A tyrosine on the N-terminal helix of the target, the flagellar protein FliJ from Geoalkalibacter, marked a binding site otherwise made largely of aliphatic and charged side chains. Variants of a 63-residue minibinder were compared at this site. All structures and binding effects were computed with a model, and none was measured.

Target sequence: MKNSFKLQPVLNYRQILEDQAKQDLARSLQQEADLLLKLTREEQELGDLYRELEERQRAGIRCEHLLLFQNRISHKVETLAQLVEDMERLQQQILRKRRHLTEAGRDKKLLEKLKEKKRLEFEEESKRREAIVLDEIAVQFHRR

Starting binder sequence: MSPSSRRHLRRELRKFVKALWIAVKEIEAGAPYSDEEKEVVYYLYRNLSPFDQSILAEIEAEA

Predicted starting complex, target first:
Amino acid sequence: MKNSFKLQPVLNYRQILEDQAKQDLARSLQQEADLLLKLTREEQELGDLYRELEERQRAGIRCEHLLLFQNRISHKVETLAQLVEDMERLQQQILRKRRHLTEAGRDKKLLEKLKEKKRLEFEEESKRREAIVLDEIAVQFHRR
Amino acid sequence: MSPSSRRHLRRELRKFVKALWIAVKEIEAGAPYSDEEKEVVYYLYRNLSPFDQSILAEIEAEA
């Protein structure tokens, strides 16, 4: 009896699907890391702008310069708002991709369990056949 | 996706669909499949995508 798994092409394809789901998730997680770094930088720059404005207000800021600060601050606030929206969308994508990977892994696992069960059955059959052969050899040695 | 990667994926998909088709035919012919094997085969067969089913139709026509 050959130890071959009839459904190996099915398992092979399920492995491809799982690997694709893993890679897709990994790309989104890298995007999340990059976006978090950008969000953290923009938050720090906004804080720096507010601190600089407070210092200039104590020193006597001109109206035209105050307007420039307000425009810069408004732009940073809008940029932060957009980054937060982008992060929320990305996190929803990541949640969907995690579910997809879980489903792909489940389908592959069904086939892996079936393959392991067939392997164990083959080993038990091989042990039984070996025992029969050894008994036949022992009978032959009892030829008197 | 590169053309070589697309050809590889299509070959593996065809092998997958053909293996399911053969398994279903063997089960219908009374080959000794366990209940667990039958459940897995029919689960995957029922859940073939429309694209996978088009490949299945090609395989059936060749038979």

Binder helix 1 lay along target Lys6, Pro9, Val10, Tyr13 and Ile16, while helix 2 met target Leu7 and a second helical segment running from Asp107 to Lys118. All substitutions were made in the binder, and each variant was compared with its parent, the best design at that point.

The first variant combined K15W, at a helix 1 lysine that grazed target Pro9, with V40L, at a helix 2 valine resting against target Leu111. The result was a large predicted loss, and the parent was kept. The variant could not be placed on the target with confidence. Either larger side chain may have crowded the interface, but their effects were not separated.

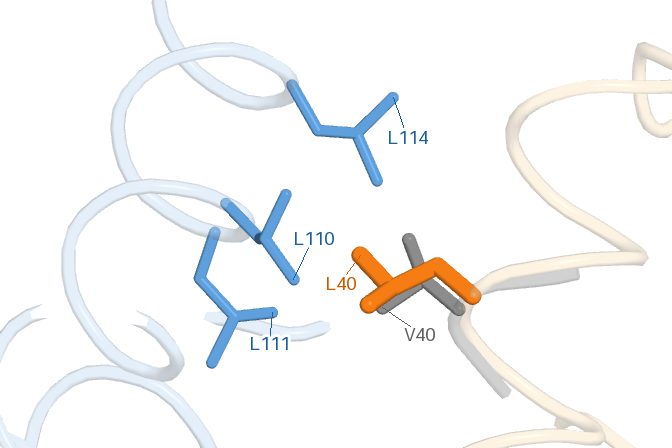
V40L beside target Leu110, Leu111 and Leu114, with the old side chain in gray, the new one in orange and target residues in blue. The close-ups each come from a single predicted structure, whose polar contacts are dashed; the description keeps to bonds found in a majority of the models.

F16A removed a helix 1 ring that lay against target Val10 and Tyr13. This variant was a far better predicted binder and became the parent. Alanine still reached both residues, binder Tyr33 gained contact with target Lys6, and binder Val40 shifted from target Leu111 to Leu110. The ring had probably been too bulky to let the helices settle together.

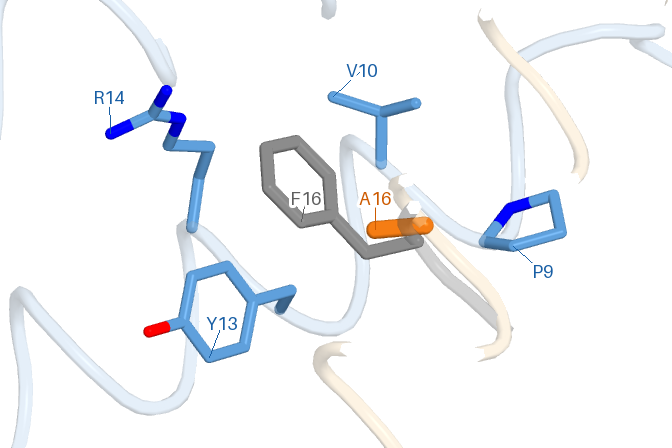
F16A with target Pro9, Val10, Tyr13 and Arg14.

One helical turn away, L13A shortened a leucine that also touched target Tyr13. A predicted gain followed, and the substitution was carried forward. Alanine kept the contact, and Asp52 of binder helix 3 now lay against the tyrosine and hydrogen-bonded to it. The smaller side chain may have made room for this polar partner.

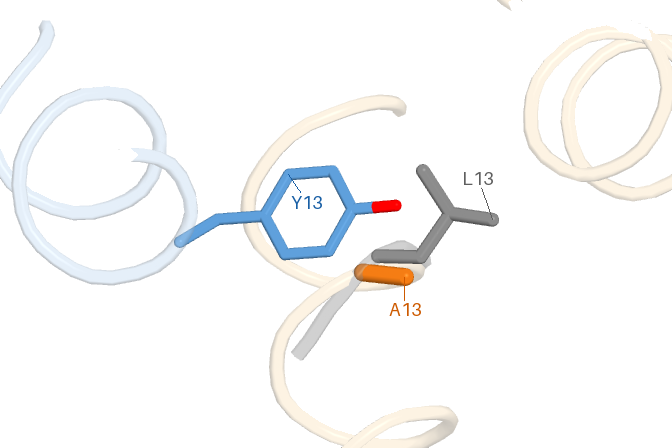
L13A next to target Tyr13.

A16G deleted the methyl group facing target Val10 and Tyr13, while D52S replaced the aspartate bonded to that tyrosine. Predicted binding was about the same, and neither was adopted. Serine preserved the hydrogen bond, whereas glycine only brushed the target. New helix 2 contacts with target Asp107 and Leu111 may have offset those lost by binder Leu9 and Tyr33.

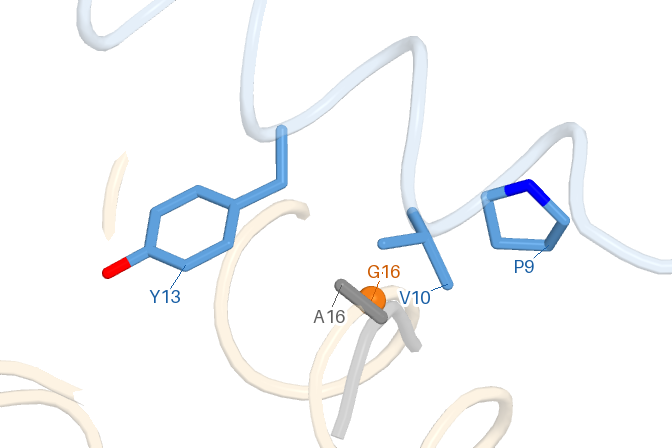
A16G with target Pro9, Val10 and Tyr13.

In helix 1, L9S replaced a leucine lying against target Tyr13 and Gln20. The variant ranked level with the parent, which was retained. Serine hydrogen-bonded to target Gln20, which binder Met1 also reached, so these interactions perhaps compensated for the lost leucine packing.

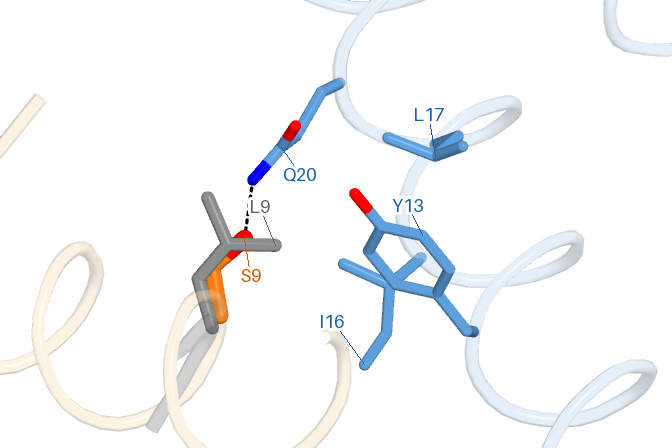
L9S among target Tyr13, Ile16, Leu17 and Gln20.

D52E lengthened the helix 3 acid that was hydrogen-bonded to target Tyr13. There was no clear predicted gain or loss, and aspartate stayed. Glutamate maintained the tyrosine contacts and added a salt bridge to target Arg14, whose value may have been cancelled by the cost of ordering a more flexible side chain.

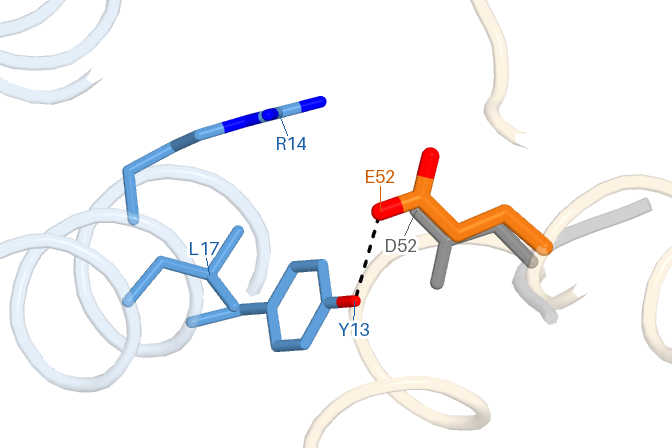
D52E with target Tyr13, Arg14 and Leu17.

E26F put an aromatic ring in place of a helix 1 glutamate that, in this parent, only skimmed target Lys6. The prediction hardly moved, and the variant was set aside. Phenylalanine found no lasting contact with the target, suggesting that this peripheral position contributed little.

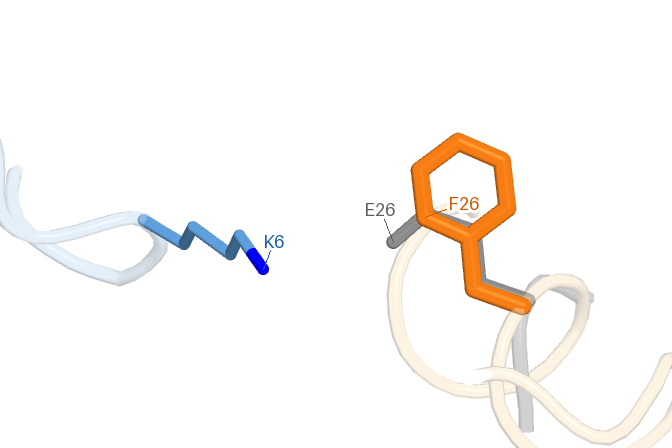
E26F near target Lys6.

The next variant paired H8F, at a helix 1 histidine just within reach of target Ile16, with L44F, at a helix 2 leucine touching target Leu111. It was a better predicted binder, and both substitutions entered the parent. Binder Phe8 settled against target Ile16, while Phe44 spanned target Val10, Arg14, Asp107, Leu110 and Leu111. Binder Tyr43 also gained contact with target Asp107. A ring bridging both target helices plausibly filled space that leucine had left open, although neither substitution was tested alone.

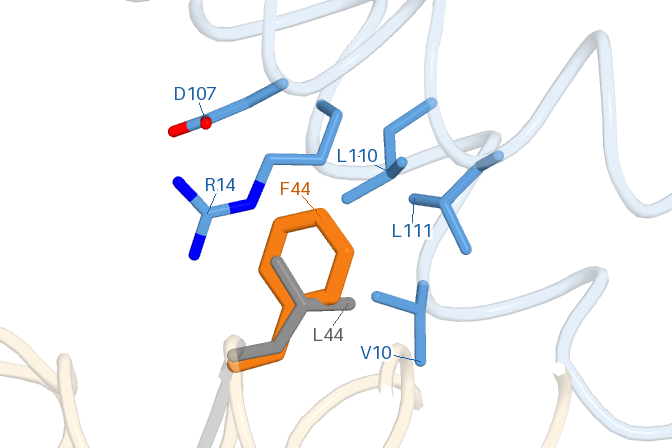
L44F among target Val10, Arg14, Asp107, Leu110 and Leu111.

E36A truncated a helix 2 glutamate that lay against target Leu114 and formed a salt bridge with Lys117. Predicted binding was essentially unchanged, so the parent stood. Alanine scarcely reached either residue, and binder Val40 and Phe44 lost contact with target Leu110, the valine moving to Leu111. The salt bridge was apparently dispensable, as solvent-exposed ion pairs often are.

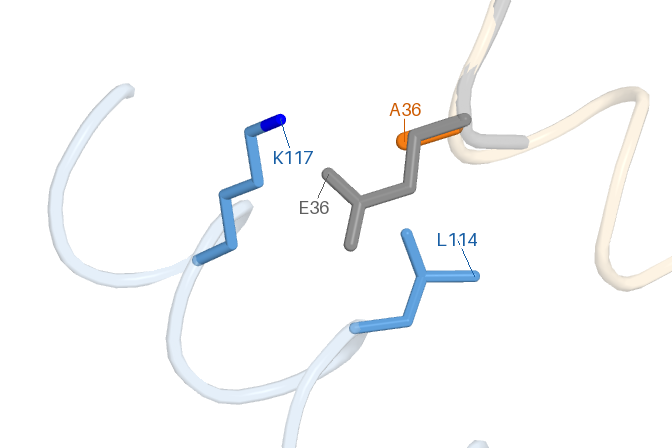
E36A with target Leu114 and Lys117.

At the adjacent position, E37Q neutralized a glutamate that touched target Leu114 and paired with the charge of Lys118. Neither a better nor a poorer predicted binder resulted, and glutamate was kept. Glutamine contacted both residues without the salt bridge, implying that the charge added little.

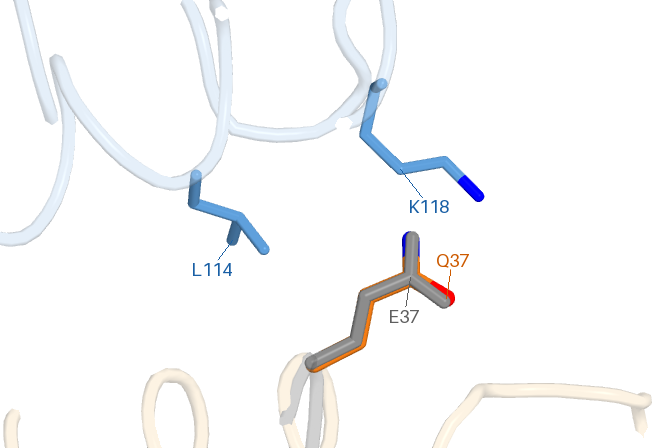
E37Q with target Leu114 and Lys118.

A23L enlarged a helix 1 alanine that made only marginal contact with target Leu7. The variant was comparable to the parent and did not replace it. Leucine reached target Lys6 and Leu7, and binder Val40 also met Leu7, but binder Tyr33 lost its hold on Lys6. One set of contacts seemed to have been traded for another.

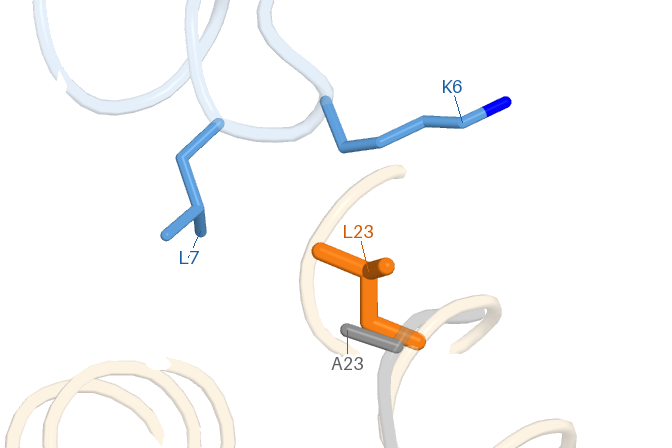
A23L beside target Lys6 and Leu7.

E37K reversed the charge of the glutamate facing target Leu114 and Lys118. No appreciable change in binding was predicted, and the parent remained. Lysine touched only Leu114, and binder contacts elsewhere with target Lys6 and Leu110 lapsed. The contacts did not explain this tolerance, though a flexible lysine can turn away from a like charge.

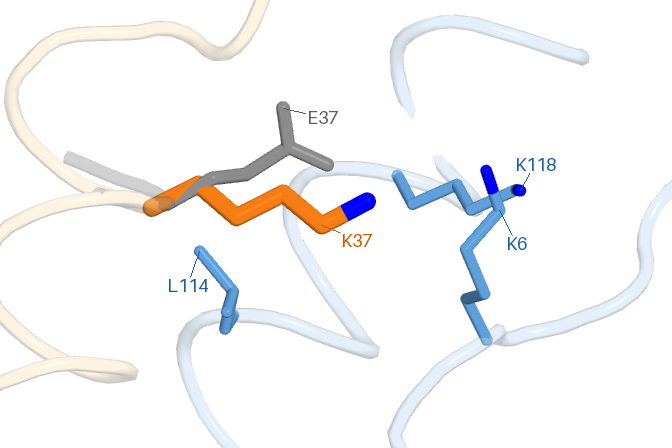
E37K with target Lys6, Leu114 and Lys118.

R6Q, at a helix 1 arginine with no persistent target contact, was combined with D52E, at the aspartate bonded to target Tyr13. The pair was neutral for predicted binding and was not taken up. Glutamine likewise stayed clear of the target, and glutamate again added a salt bridge to target Arg14 while holding the tyrosine, consistent with that bridge being of little net value.

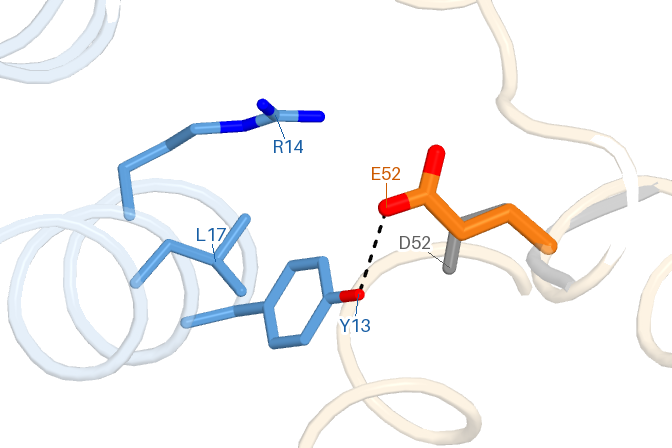
D52E beside target Tyr13, Arg14 and Leu17.

A23S added a hydroxyl to the alanine bordering target Leu7, and E37Q removed the charge from the glutamate contacting target Leu114 and Lys118. Predicted binding stayed close to that of the parent, which was kept. Both new side chains touched these partners only lightly, and binder Tyr33 parted from target Lys6, further suggesting that these outer contacts mattered little.

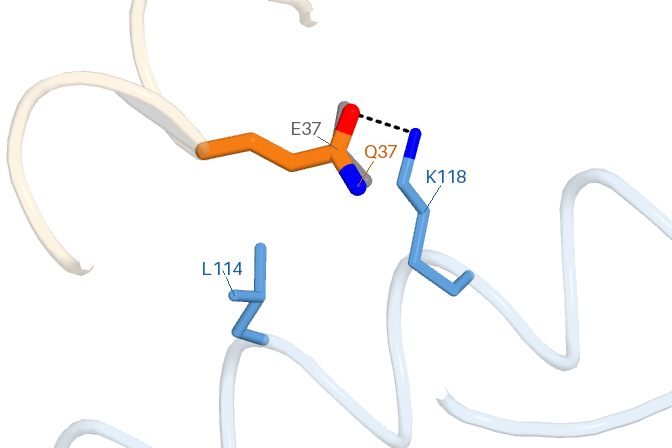
E37Q beside target Leu114 and Lys118.

A19V introduced a branched side chain at a helix 1 alanine resting on target Pro9. This made little predicted difference, and alanine was retained. Valine touched target Leu7 and Val10 as well as Pro9, but the extra contact may have buried too little surface to matter.

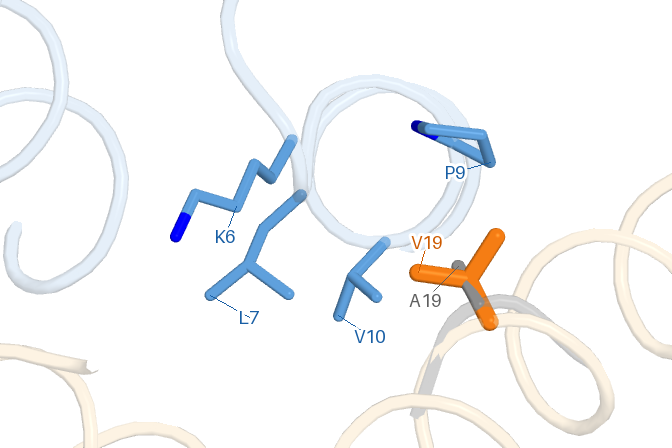
A19V with target Lys6, Leu7, Pro9 and Val10.

Two binder rings were replaced together, by F8I at the contact with target Ile16 and by F51S at a helix 3 position that grazed target Tyr13. The variant was a similar predicted binder and was not carried forward. Neither new residue held a stable contact with the target. Tolerance of losing Phe8 hinted, without proving, that Phe44 mattered more in the earlier pair.

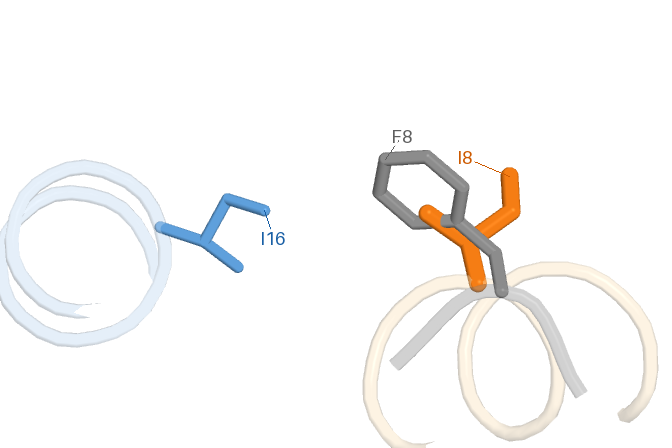
F8I near target Ile16.

A19M placed a long, flexible side chain at the alanine touching target Pro9. Predicted binding was much as before, leaving the parent in place. Methionine extended across target Lys6, Leu7, Pro9 and Val10, and binder Val40 gained contact with target Leu111. As with valine, the position appeared to accommodate bulk without rewarding it.

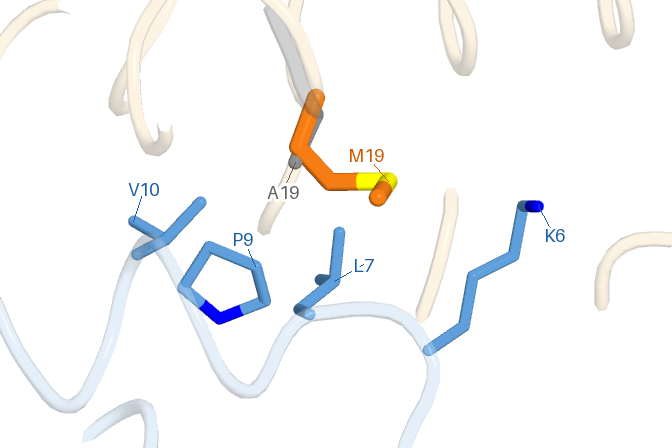
A19M with target Lys6, Leu7, Pro9 and Val10.

The best design overall carried H8F, L13A, F16A and L44F. It was a far better predicted binder than the starting design, and its interface was modelled with confidence.

Final binder sequence: MSPSSRRFLRREARKAVKALWIAVKEIEAGAPYSDEEKEVVYYFYRNLSPFDQSILAEIEAEA

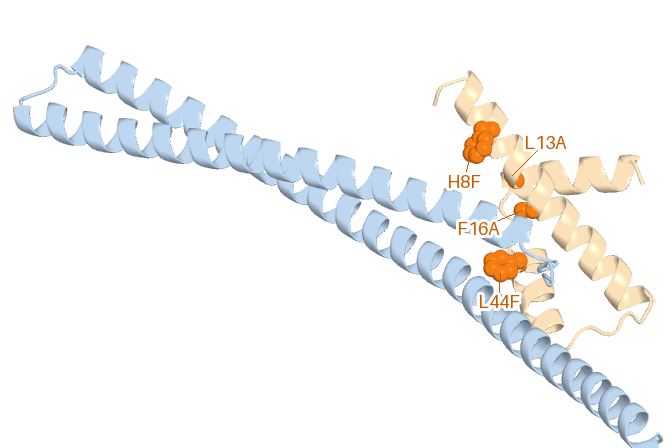
The final complex, with the target in pale blue, the binder in pale orange and side chains that differ from the start as orange spheres.

Taken together, the predictions favored small side chains at binder positions 13 and 16, where helix 1 passed over target Tyr13 and Val10. Alanine outperformed the original bulky residue at each, most markedly at position 16. Position 52 supplied a hydrogen bond to the target tyrosine, whether as aspartate, glutamate or serine. On helix 2, the favored design placed an aromatic ring at position 44 between the two target helices, although its benefit was seen only together with H8F. Binder Val40, Val41 and Tyr43 completed that largely hydrophobic face.

The predictions gave no reason to add bulk at binder positions 19, 23 or 26, and were largely indifferent to salt bridges with target Arg14, Lys117 and Lys118. They disfavored the large residues at binder positions 13 and 16, and the joint enlargement of positions 15 and 40. Matching side-chain size to the space at the center of the site appeared to count for more than adding contacts around its edge.